The target is a transcriptional regulator of the Spx/MgsR family from Alkalimonas.

Target sequence: MITLYGIPNCDTIKKARRWLEQQQEPYQFIDYREQPLGKEQLQAAIEELGYDKVLNNRSTTYRQLPATDKDKLNSSKALQLLLQHPTLIKRPLLHCSLGYRVGFSEASYQQLLEQLA

Starting antibody Fv, numbered sequentially along each chain: VH: EVQLVESGGGLVQPGGSLRLSCAASGFTFSDYDMNWVRQAPGKGLEWVGEILSKIEGYTTHYAESVKGRFTISRDDSKNSLYLQMNSLKTEDTAVYYCAREGYNSDDSDGPENEQMPWGQGTTVTVSS VL: DIVMTQTPLSLSVTPGQPASISCKSSQSLVDSFGVTWLNWVLQKPGQSPQRLIYEASKRVSGVPDRFSGSGSGTDFTLKISRVEAEDVGVYYCMQDQPYWTFGQGTKLEIK

Structure prediction before any mutation:
């Protein structure tokens, strides 16, 4: 039911997975470097959350992009950047029956599990 | 406790080579970009270069003053950062620091985009 | 390349008095998300550098609240409301978008 997308050795991913396992909540984990998110999945996440929630602008990869890629950023440019550079997707990206979420906090995941019950 | 400890400095003649090491502990080394910064005697700080994290593909970048002569590498299994310095010049004389990038990959809930740890430095002297 | 210019290059202050250090960048340090990529770093005598301020105005945990950063775009200021003896050292502004560039440094001394 819950699918987490990310990179397995990232600290935030480790924290999210440990918390779900402590709650005994079943989940699937997908390493998006090996199984990339498709255009339709990323577009859905952007439409639901906003590109400013999905794209990690503090990443060194983002900061090093040419100014023309970052100038007048919008949902369409953000989608292209995320397809070209999956590491720009904020981690974890969570998908379930209630939609998409980005990032991890115990409070936000606790609220999500309560809504799923 | 985050710690960075440089080693390998010493006296070397112009045209010589030297390899510096930086031992890291107290954090998941493979998740962070790492930098080298130097400080010539009585001078300010000068960025030397960087190597990005495993997630970012280990890409390296260098200041123009060292490009082609210096090589940055890392071994995540040993929590170690390296600076190989070749064709050394007297203007390379400095204290060399390693420094960790401060930002993590997730800024949604964490206030901790604030620490930028530095090591104590190791001294390189390039002199006849 | 981005050039970072600090003024003054040295500053001698009576304890308890305020101090102010200016930093100008040759290009805007504000990105498309509104983040300002400007840091203040202190190197105390005989010590390695330590970050005081990030994102122009945010204090690193443990930095006394007498330190404050301000500014936007290309013009930045570090203020110390009441200088204390432990504040001596060299202050650098530093940008990290995307590579690191330091100002020349401002040496703070006590009169």
């Amino acid at each position: 039911m819950i699918t987490l997308y990310g990179i397995p050795n990232c600290d935030t991913i480790k924290k999210a997975r440990r918390w779900l396992e402590q709650q005994q909540e079943p989940y699937q984990f997908i390493d998006y470097r090996e199984q990339p998110l498709g255009k339709e999945q990323l577009q859905a996440a952007i439409e639901e959350l906003g590109y400013d929630k999905v794209l990690n602008n503090r990443s060194t990869t983002y900061r090093q992009l040419p100014a023309t890629d970052k100038d007048k950023l919008n949902s369409s440019k953000a989608l292209q950047l995320l397809l070209q550079h999956p590491t720009l997707i904020k981690r974890p990206l969570l998908h379930c029956s209630l939609g998409y979420r980005v990032g991890f906090s115990e409070a936000s995941y606790q609220q999500l599990l309560e809504q799923l019950a | 406790e985050v710690q960075l400890v440089e080693s390998g400095g010493g006296l070397v003649q112009p045209g010589g080579s030297l390899r510096l090491s930086c031992a890291a502990s107290g954090f998941t080394f493979s998740d962070y970009d790492m930098n080298w910064v130097r400080q010539a005697p009585g001078k300010g700080l000068e960025w030397v270069g960087e190597i990005l994290s495993k997630i970012e593909g280990y890409t390296t970048h260098y200041a123009e003053s060292v490009k082609g002569r210096f090589t940055i590498s890392r071994d995540d299994s040993k929590n170690s950062l390296y600076l190989q310095m070749n064709s050394l010049k007297t203007e390379d004389t400095a204290v060399y620091y390693c420094a960790r990038e401060g930002y993590n990959s997730d800024d949604s809930d964490g206030p901790e985009n604030e620490q930028m740890p530095w090591g104590q430095g190791t001294t390189v002297t390039v002199s006849s | 390349d981005i050039v970072m210019t600090q003024t003054p290059l040295s500053l001698s202050v009576t304890p308890g008095q305020p101090a102010s250090i200016s930093c100008k960048s040759s290009q805007s340090l504000v990105d498309s998300f509104g983040v300002t990529w400007l840091n203040w770093v202190l190197q105390k005598p005989g010590q390695s550098p330590q970050r005081l301020i990030y994102e122009a105005s945010k204090r690193v945990s443990g930095v006394p609240d007498r330190f404050s950063g301000s500014g936007s775009g290309t013009d930045f200021t570090l203020k110390i409301s009441r200088v204390e003896a432990e504040d001596v050292g060299v202050y650098y502004c530093m940008q990290d978008q995307p590579y690191w560039t330091f100002g020349q440094g401002t040496k703070l001394e006590i009169k």

All structures and binding outcomes described here are computed predictions, and none has been measured in a laboratory.

Problem: Do heavy D31->E and light E55->Y together help or hurt predicted binding?

Solution: They hurt, so the starting design remains the current lead. In it, heavy D31 hydrogen-bonds to the backbone of target D11 despite their like charges, and light E55 forms a salt bridge with target R58. The new design cannot be placed reliably on the target. Tyrosine cannot supply that salt bridge, and glutamate keeps the negative charge at heavy 31, but either change could be responsible.

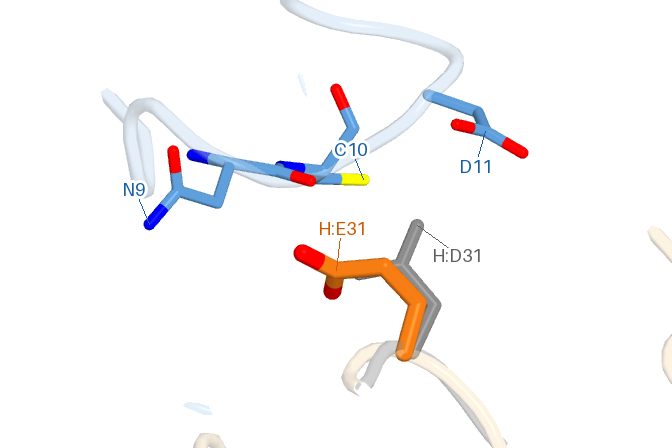
Heavy D31->E is laid onto the earlier design's pose near target N9, C10 and D11, with the old side chain gray, the new one orange and target residues blue. The close-ups each come from a single predicted structure, whose polar contacts are dashed; some don't hold up in repeat predictions, and the text doesn't count them.

Problem: Where does a design with heavy I55->L and light F33->L land relative to the current lead?

Solution: Below it, by prediction. Heavy I55 rests against target I7 and T87, while light F33 nestles among target Y51, D52, L55, N57, Y62 and L73. With both leucines, no dependable pose emerges. Both positions stay hydrophobic, which suggests that shape matters at one or both.

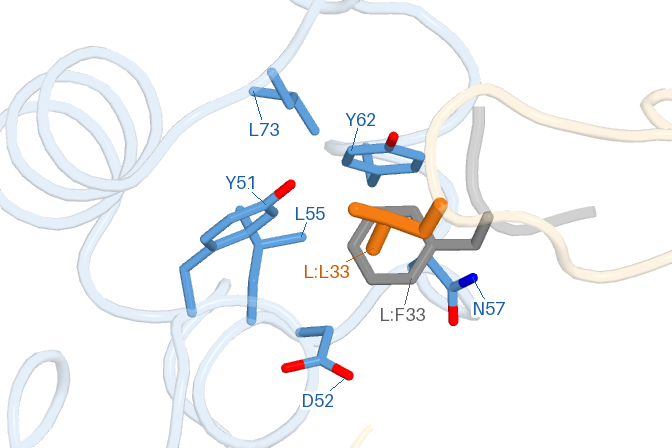
Light F33->L is shown among target Y51, D52, L55, N57, Y62 and L73.

Problem: Is there any binding benefit from heavy Y103->W?

Solution: None. It is a predicted liability. Heavy Y103, in CDR-H3, lies against target R58, and aromatic rings generally suit arginine's flat charged group. The larger tryptophan may not fit here, although its modelled position is too uncertain to show this.

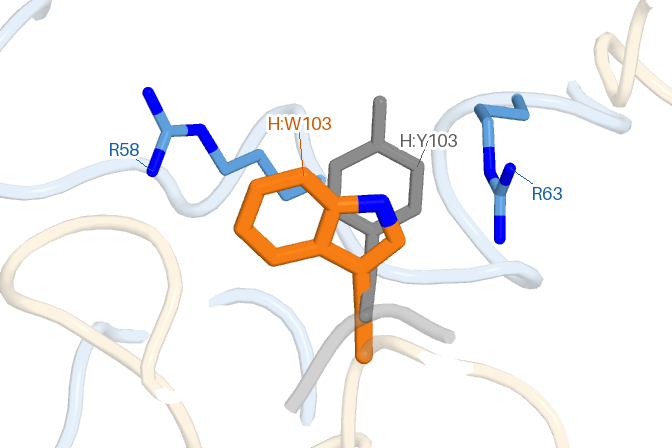
Heavy Y103->W is shown beside target R58 and R63.

Problem: Does heavy E56->R weaken predicted binding?

Solution: Yes, it does. Heavy E56, in CDR-H2, hydrogen-bonds to target T61, whereas the arginine design finds no convincing placement. A long, positive hydrogen-bond donor is probably a poor substitute for an acceptor on a target surface already rich in arginine.

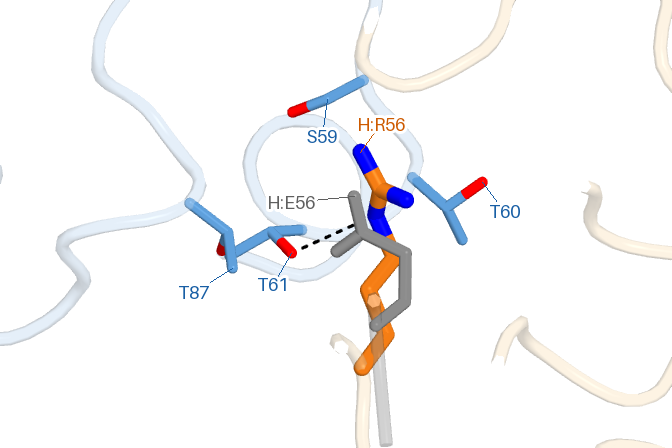
Heavy E56->R is shown with target S59, T60, T61 and T87.

Problem: Is a design with heavy Y103->H and light P98->A predicted to improve on the current lead?

Solution: No, it is roughly equal, and neither change is kept. Histidine lies against target R58 as tyrosine does. Alanine gives up the proline's contacts with target R63 and Q64, while heavy I55 gains one with target C10. Heavy 103 seems to accept a smaller ring more readily than a larger one, though the paired changes could offset each other.

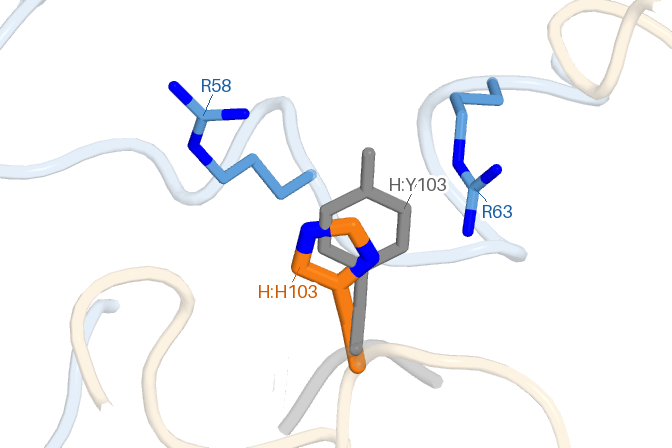
Heavy Y103->H is shown beside target R58 and R63.

Problem: Does light F33->A help or hurt?

Solution: It hurts predicted binding. Alanine removes the CDR-L1 ring that sits against target Y51, L55, Y62, L73 and their neighbours, and the complex is no longer modelled with confidence. Because this change comes alone, it suggests that filling this largely hydrophobic pocket anchors the binder.

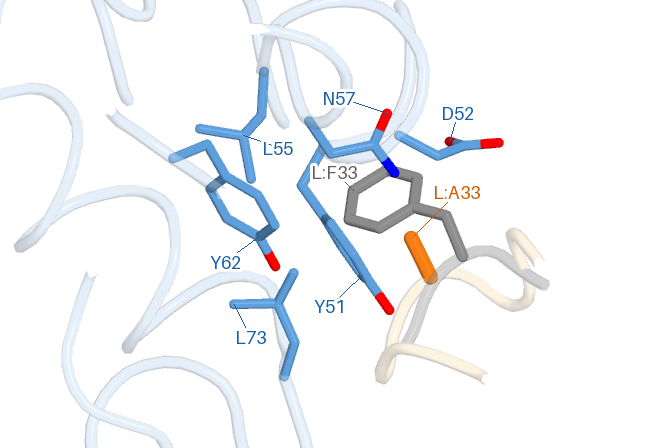
Light F33->A is shown among target Y51, D52, L55, N57, Y62 and L73.

Problem: Where do heavy D107->G and light D96->Q place the design relative to the current lead?

Solution: Above it in the predictions, and both changes carry forward. Heavy D107 has no lasting target contact, and glycine only grazes target N56 and K90, but neighbouring heavy D106 now hydrogen-bonds to target T12 and leans on target R91. Glycine's flexibility may let the loop settle. Light Q96 keeps the backbone hydrogen bond to target R63 but loses the aspartate's salt bridge, so that bridge appears dispensable. Neither change can be credited alone.

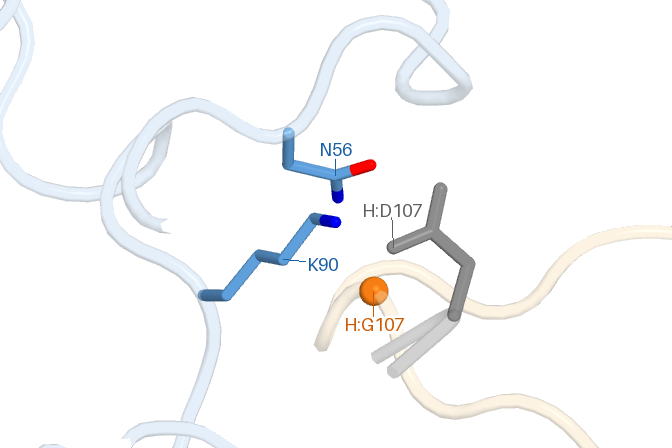
Heavy D107->G is shown near target N56 and K90, with the old binder laid onto the new pose.

Problem: Does light F33->Y bring any binding benefit?

Solution: None. It is computed to be a drawback and is dropped. Tyrosine still touches target Y51, D52, N57 and L73 and adds a hydrogen bond to the backbone of target D52, while light S32 gains one to the backbone of target K70. However, phenylalanine's contacts with target L55 and Y62 disappear. The hydroxyl plausibly shifts the ring, costing more in hydrophobic fit than the new bonds repay.

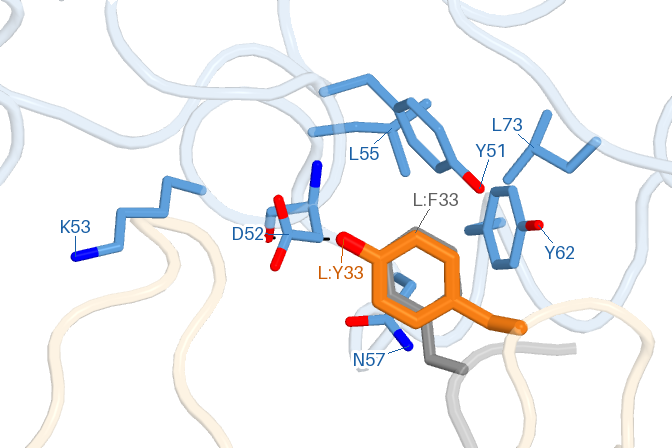
Light F33->Y is shown among target Y51, D52, K53, L55, N57, Y62 and L73.

Problem: Are heavy D33->A and heavy G107->Y together expected to weaken binding?

Solution: Yes, they are, and the current lead stands. Heavy D33 hydrogen-bonds to target T60, which alanine hardly reaches. The new tyrosine rests on target K90 and heavy E56 gains packing against target T61, but heavy D106 loses its backbone-to-backbone hydrogen bond with target R91. Either lost bond could outweigh the added packing.

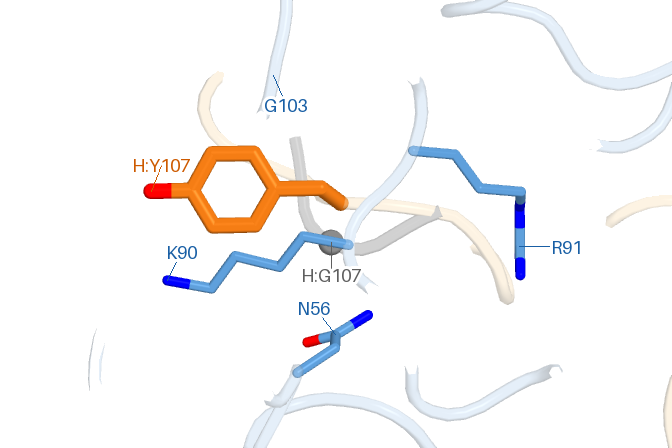
Heavy G107->Y is shown with target N56, K90, R91 and G103.

Problem: Are light W37->F and light Q96->L together predicted to be an improvement?

Solution: Yes, and this design becomes the current lead. Phenylalanine keeps tryptophan's contacts with target R58 and R63. Leucine retains the backbone hydrogen bond to target R63 and also presses against that residue, perhaps because it suits the hydrocarbon part of arginine. Elsewhere, light V35 meets target R58 and heavy E56 hydrogen-bonds to target T87, while light P98 leaves target R63. The gain belongs to the pair.

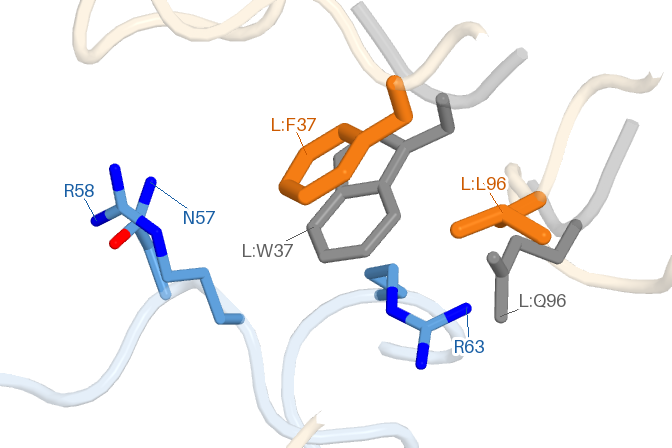
Light W37->F and light Q96->L are shown with target N57, R58 and R63.

Problem: Does light Y99->P help or hurt?

Solution: Neither, as modelled, so tyrosine stays. Proline loses this CDR-L3 position's contact with target Q64, but heavy H61 gains a hydrogen bond to that residue and light P98 returns to target R63. Light S32 trades its hydrogen bond to target Y62 for contact with target L73. These gains and losses may simply cancel.

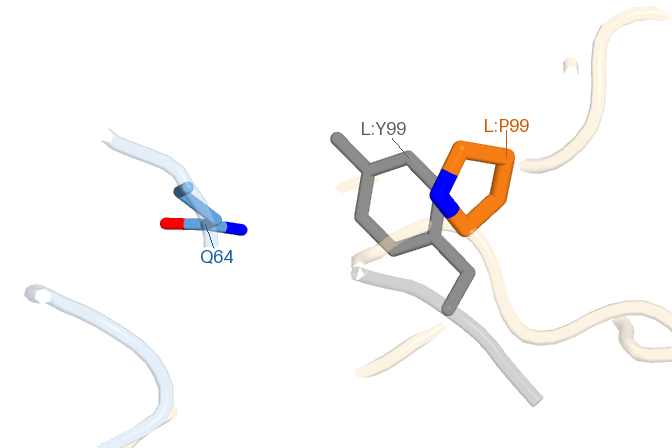
Light Y99->P is shown beside target Q64.

Problem: Where does a design with heavy L52->S and heavy E56->S land against the current lead?

Solution: Far below it in predicted binding. Heavy L52 covers target T60, and heavy E56 hydrogen-bonds to target T61 and T87 while lying against the latter. Heavy S52 makes no consistent contact, heavy S56 only brushes target T61, and light V35 loses touch with target R58. Serine is probably too short to reach this helical surface properly, although the cost cannot be divided between the changes.

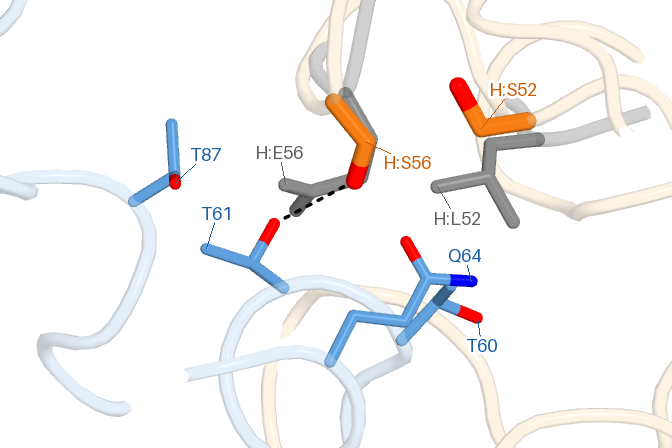
Heavy L52->S and heavy E56->S are shown with target T60, T61, Q64 and T87.

Problem: Is there any binding benefit from heavy K54->E?

Solution: Yes, a predicted benefit, and the change joins the current lead. The CDR-H2 lysine has no stable partner on the target, whereas glutamate forms a salt bridge with target R33. Heavy I55 also gains contact with target R91, while heavy D106 loses contact with target C10. This change comes alone, and the new charge pairing is the likeliest explanation.

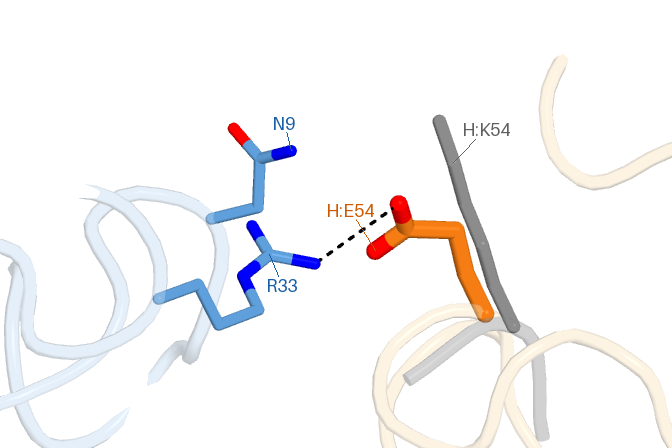
Heavy K54->E is shown near target N9 and R33.

Problem: Do light F37->W and light Q97->K together weaken binding?

Solution: Yes, in the prediction they do, and neither is kept. Tryptophan touches target R58 and R63 as phenylalanine does, but lysine loses the glutamine's contact with target R63. Light L96 also stops packing against that arginine, although light P98 regains it and heavy D106 returns to target C10. Repulsion between lysine and arginine, crowding by the larger ring, or both could be at work.

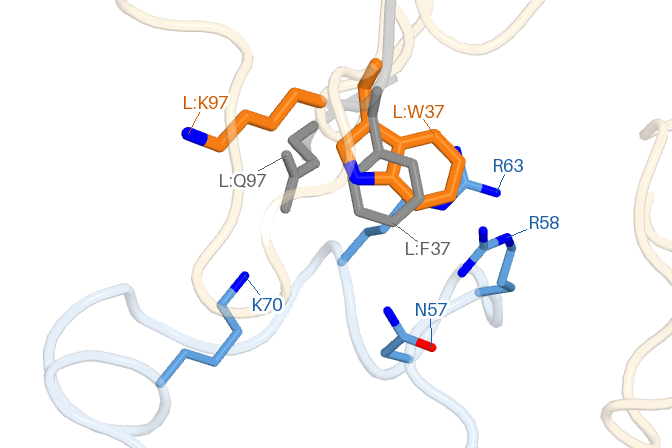
Light F37->W and light Q97->K are shown with target N57, R58, R63 and K70.

The best design overall carries heavy K54->E, heavy D107->G, light W37->F and light D96->L, the last by way of glutamine. Its predicted binding is far better than that of the starting design, and its interface is modelled with confidence.

Final sequence: VH: EVQLVESGGGLVQPGGSLRLSCAASGFTFSDYDMNWVRQAPGKGLEWVGEILSEIEGYTTHYAESVKGRFTISRDDSKNSLYLQMNSLKTEDTAVYYCAREGYNSDGSDGPENEQMPWGQGTTVTVSS VL: DIVMTQTPLSLSVTPGQPASISCKSSQSLVDSFGVTFLNWVLQKPGQSPQRLIYEASKRVSGVPDRFSGSGSGTDFTLKISRVEAEDVGVYYCMQLQPYWTFGQGTKLEIK

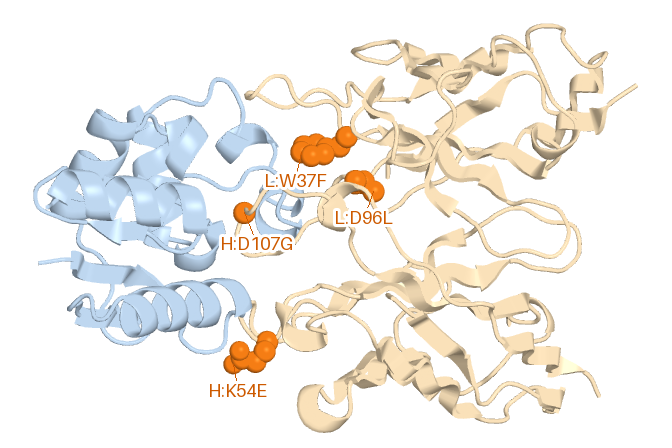
The whole final complex is shown with the target pale blue, the binder pale orange and the side chains that differ from the start as orange spheres.

On the light chain, the predictions favor phenylalanine at 33, in the pocket lined by target Y51, L55, Y62 and L73. Around target R58 and R63, they favor moderately sized packing groups: light F37 paired with light L96, and a single ring at heavy 103. Light E55 and heavy E101 supply salt bridges to those two arginines, respectively, though neither is tested alone.

On the heavy chain, they favor a CDR-H2 that combines acidic and hydrophobic side chains: E54 facing target R33, E56 reaching target T61 and T87, L52 on target T60, and I55 against target I7, T87 and R91. The best design also keeps heavy D33 bonded to target T60, and has glycine at heavy 107, next to where heavy S105 and D106 engage target R91.

The predictions argue against shrinking light F33 or adding a hydroxyl to it, placing tryptophan at heavy 103, putting positive charge at heavy 54 or 56, and shortening heavy 52 and 56 together.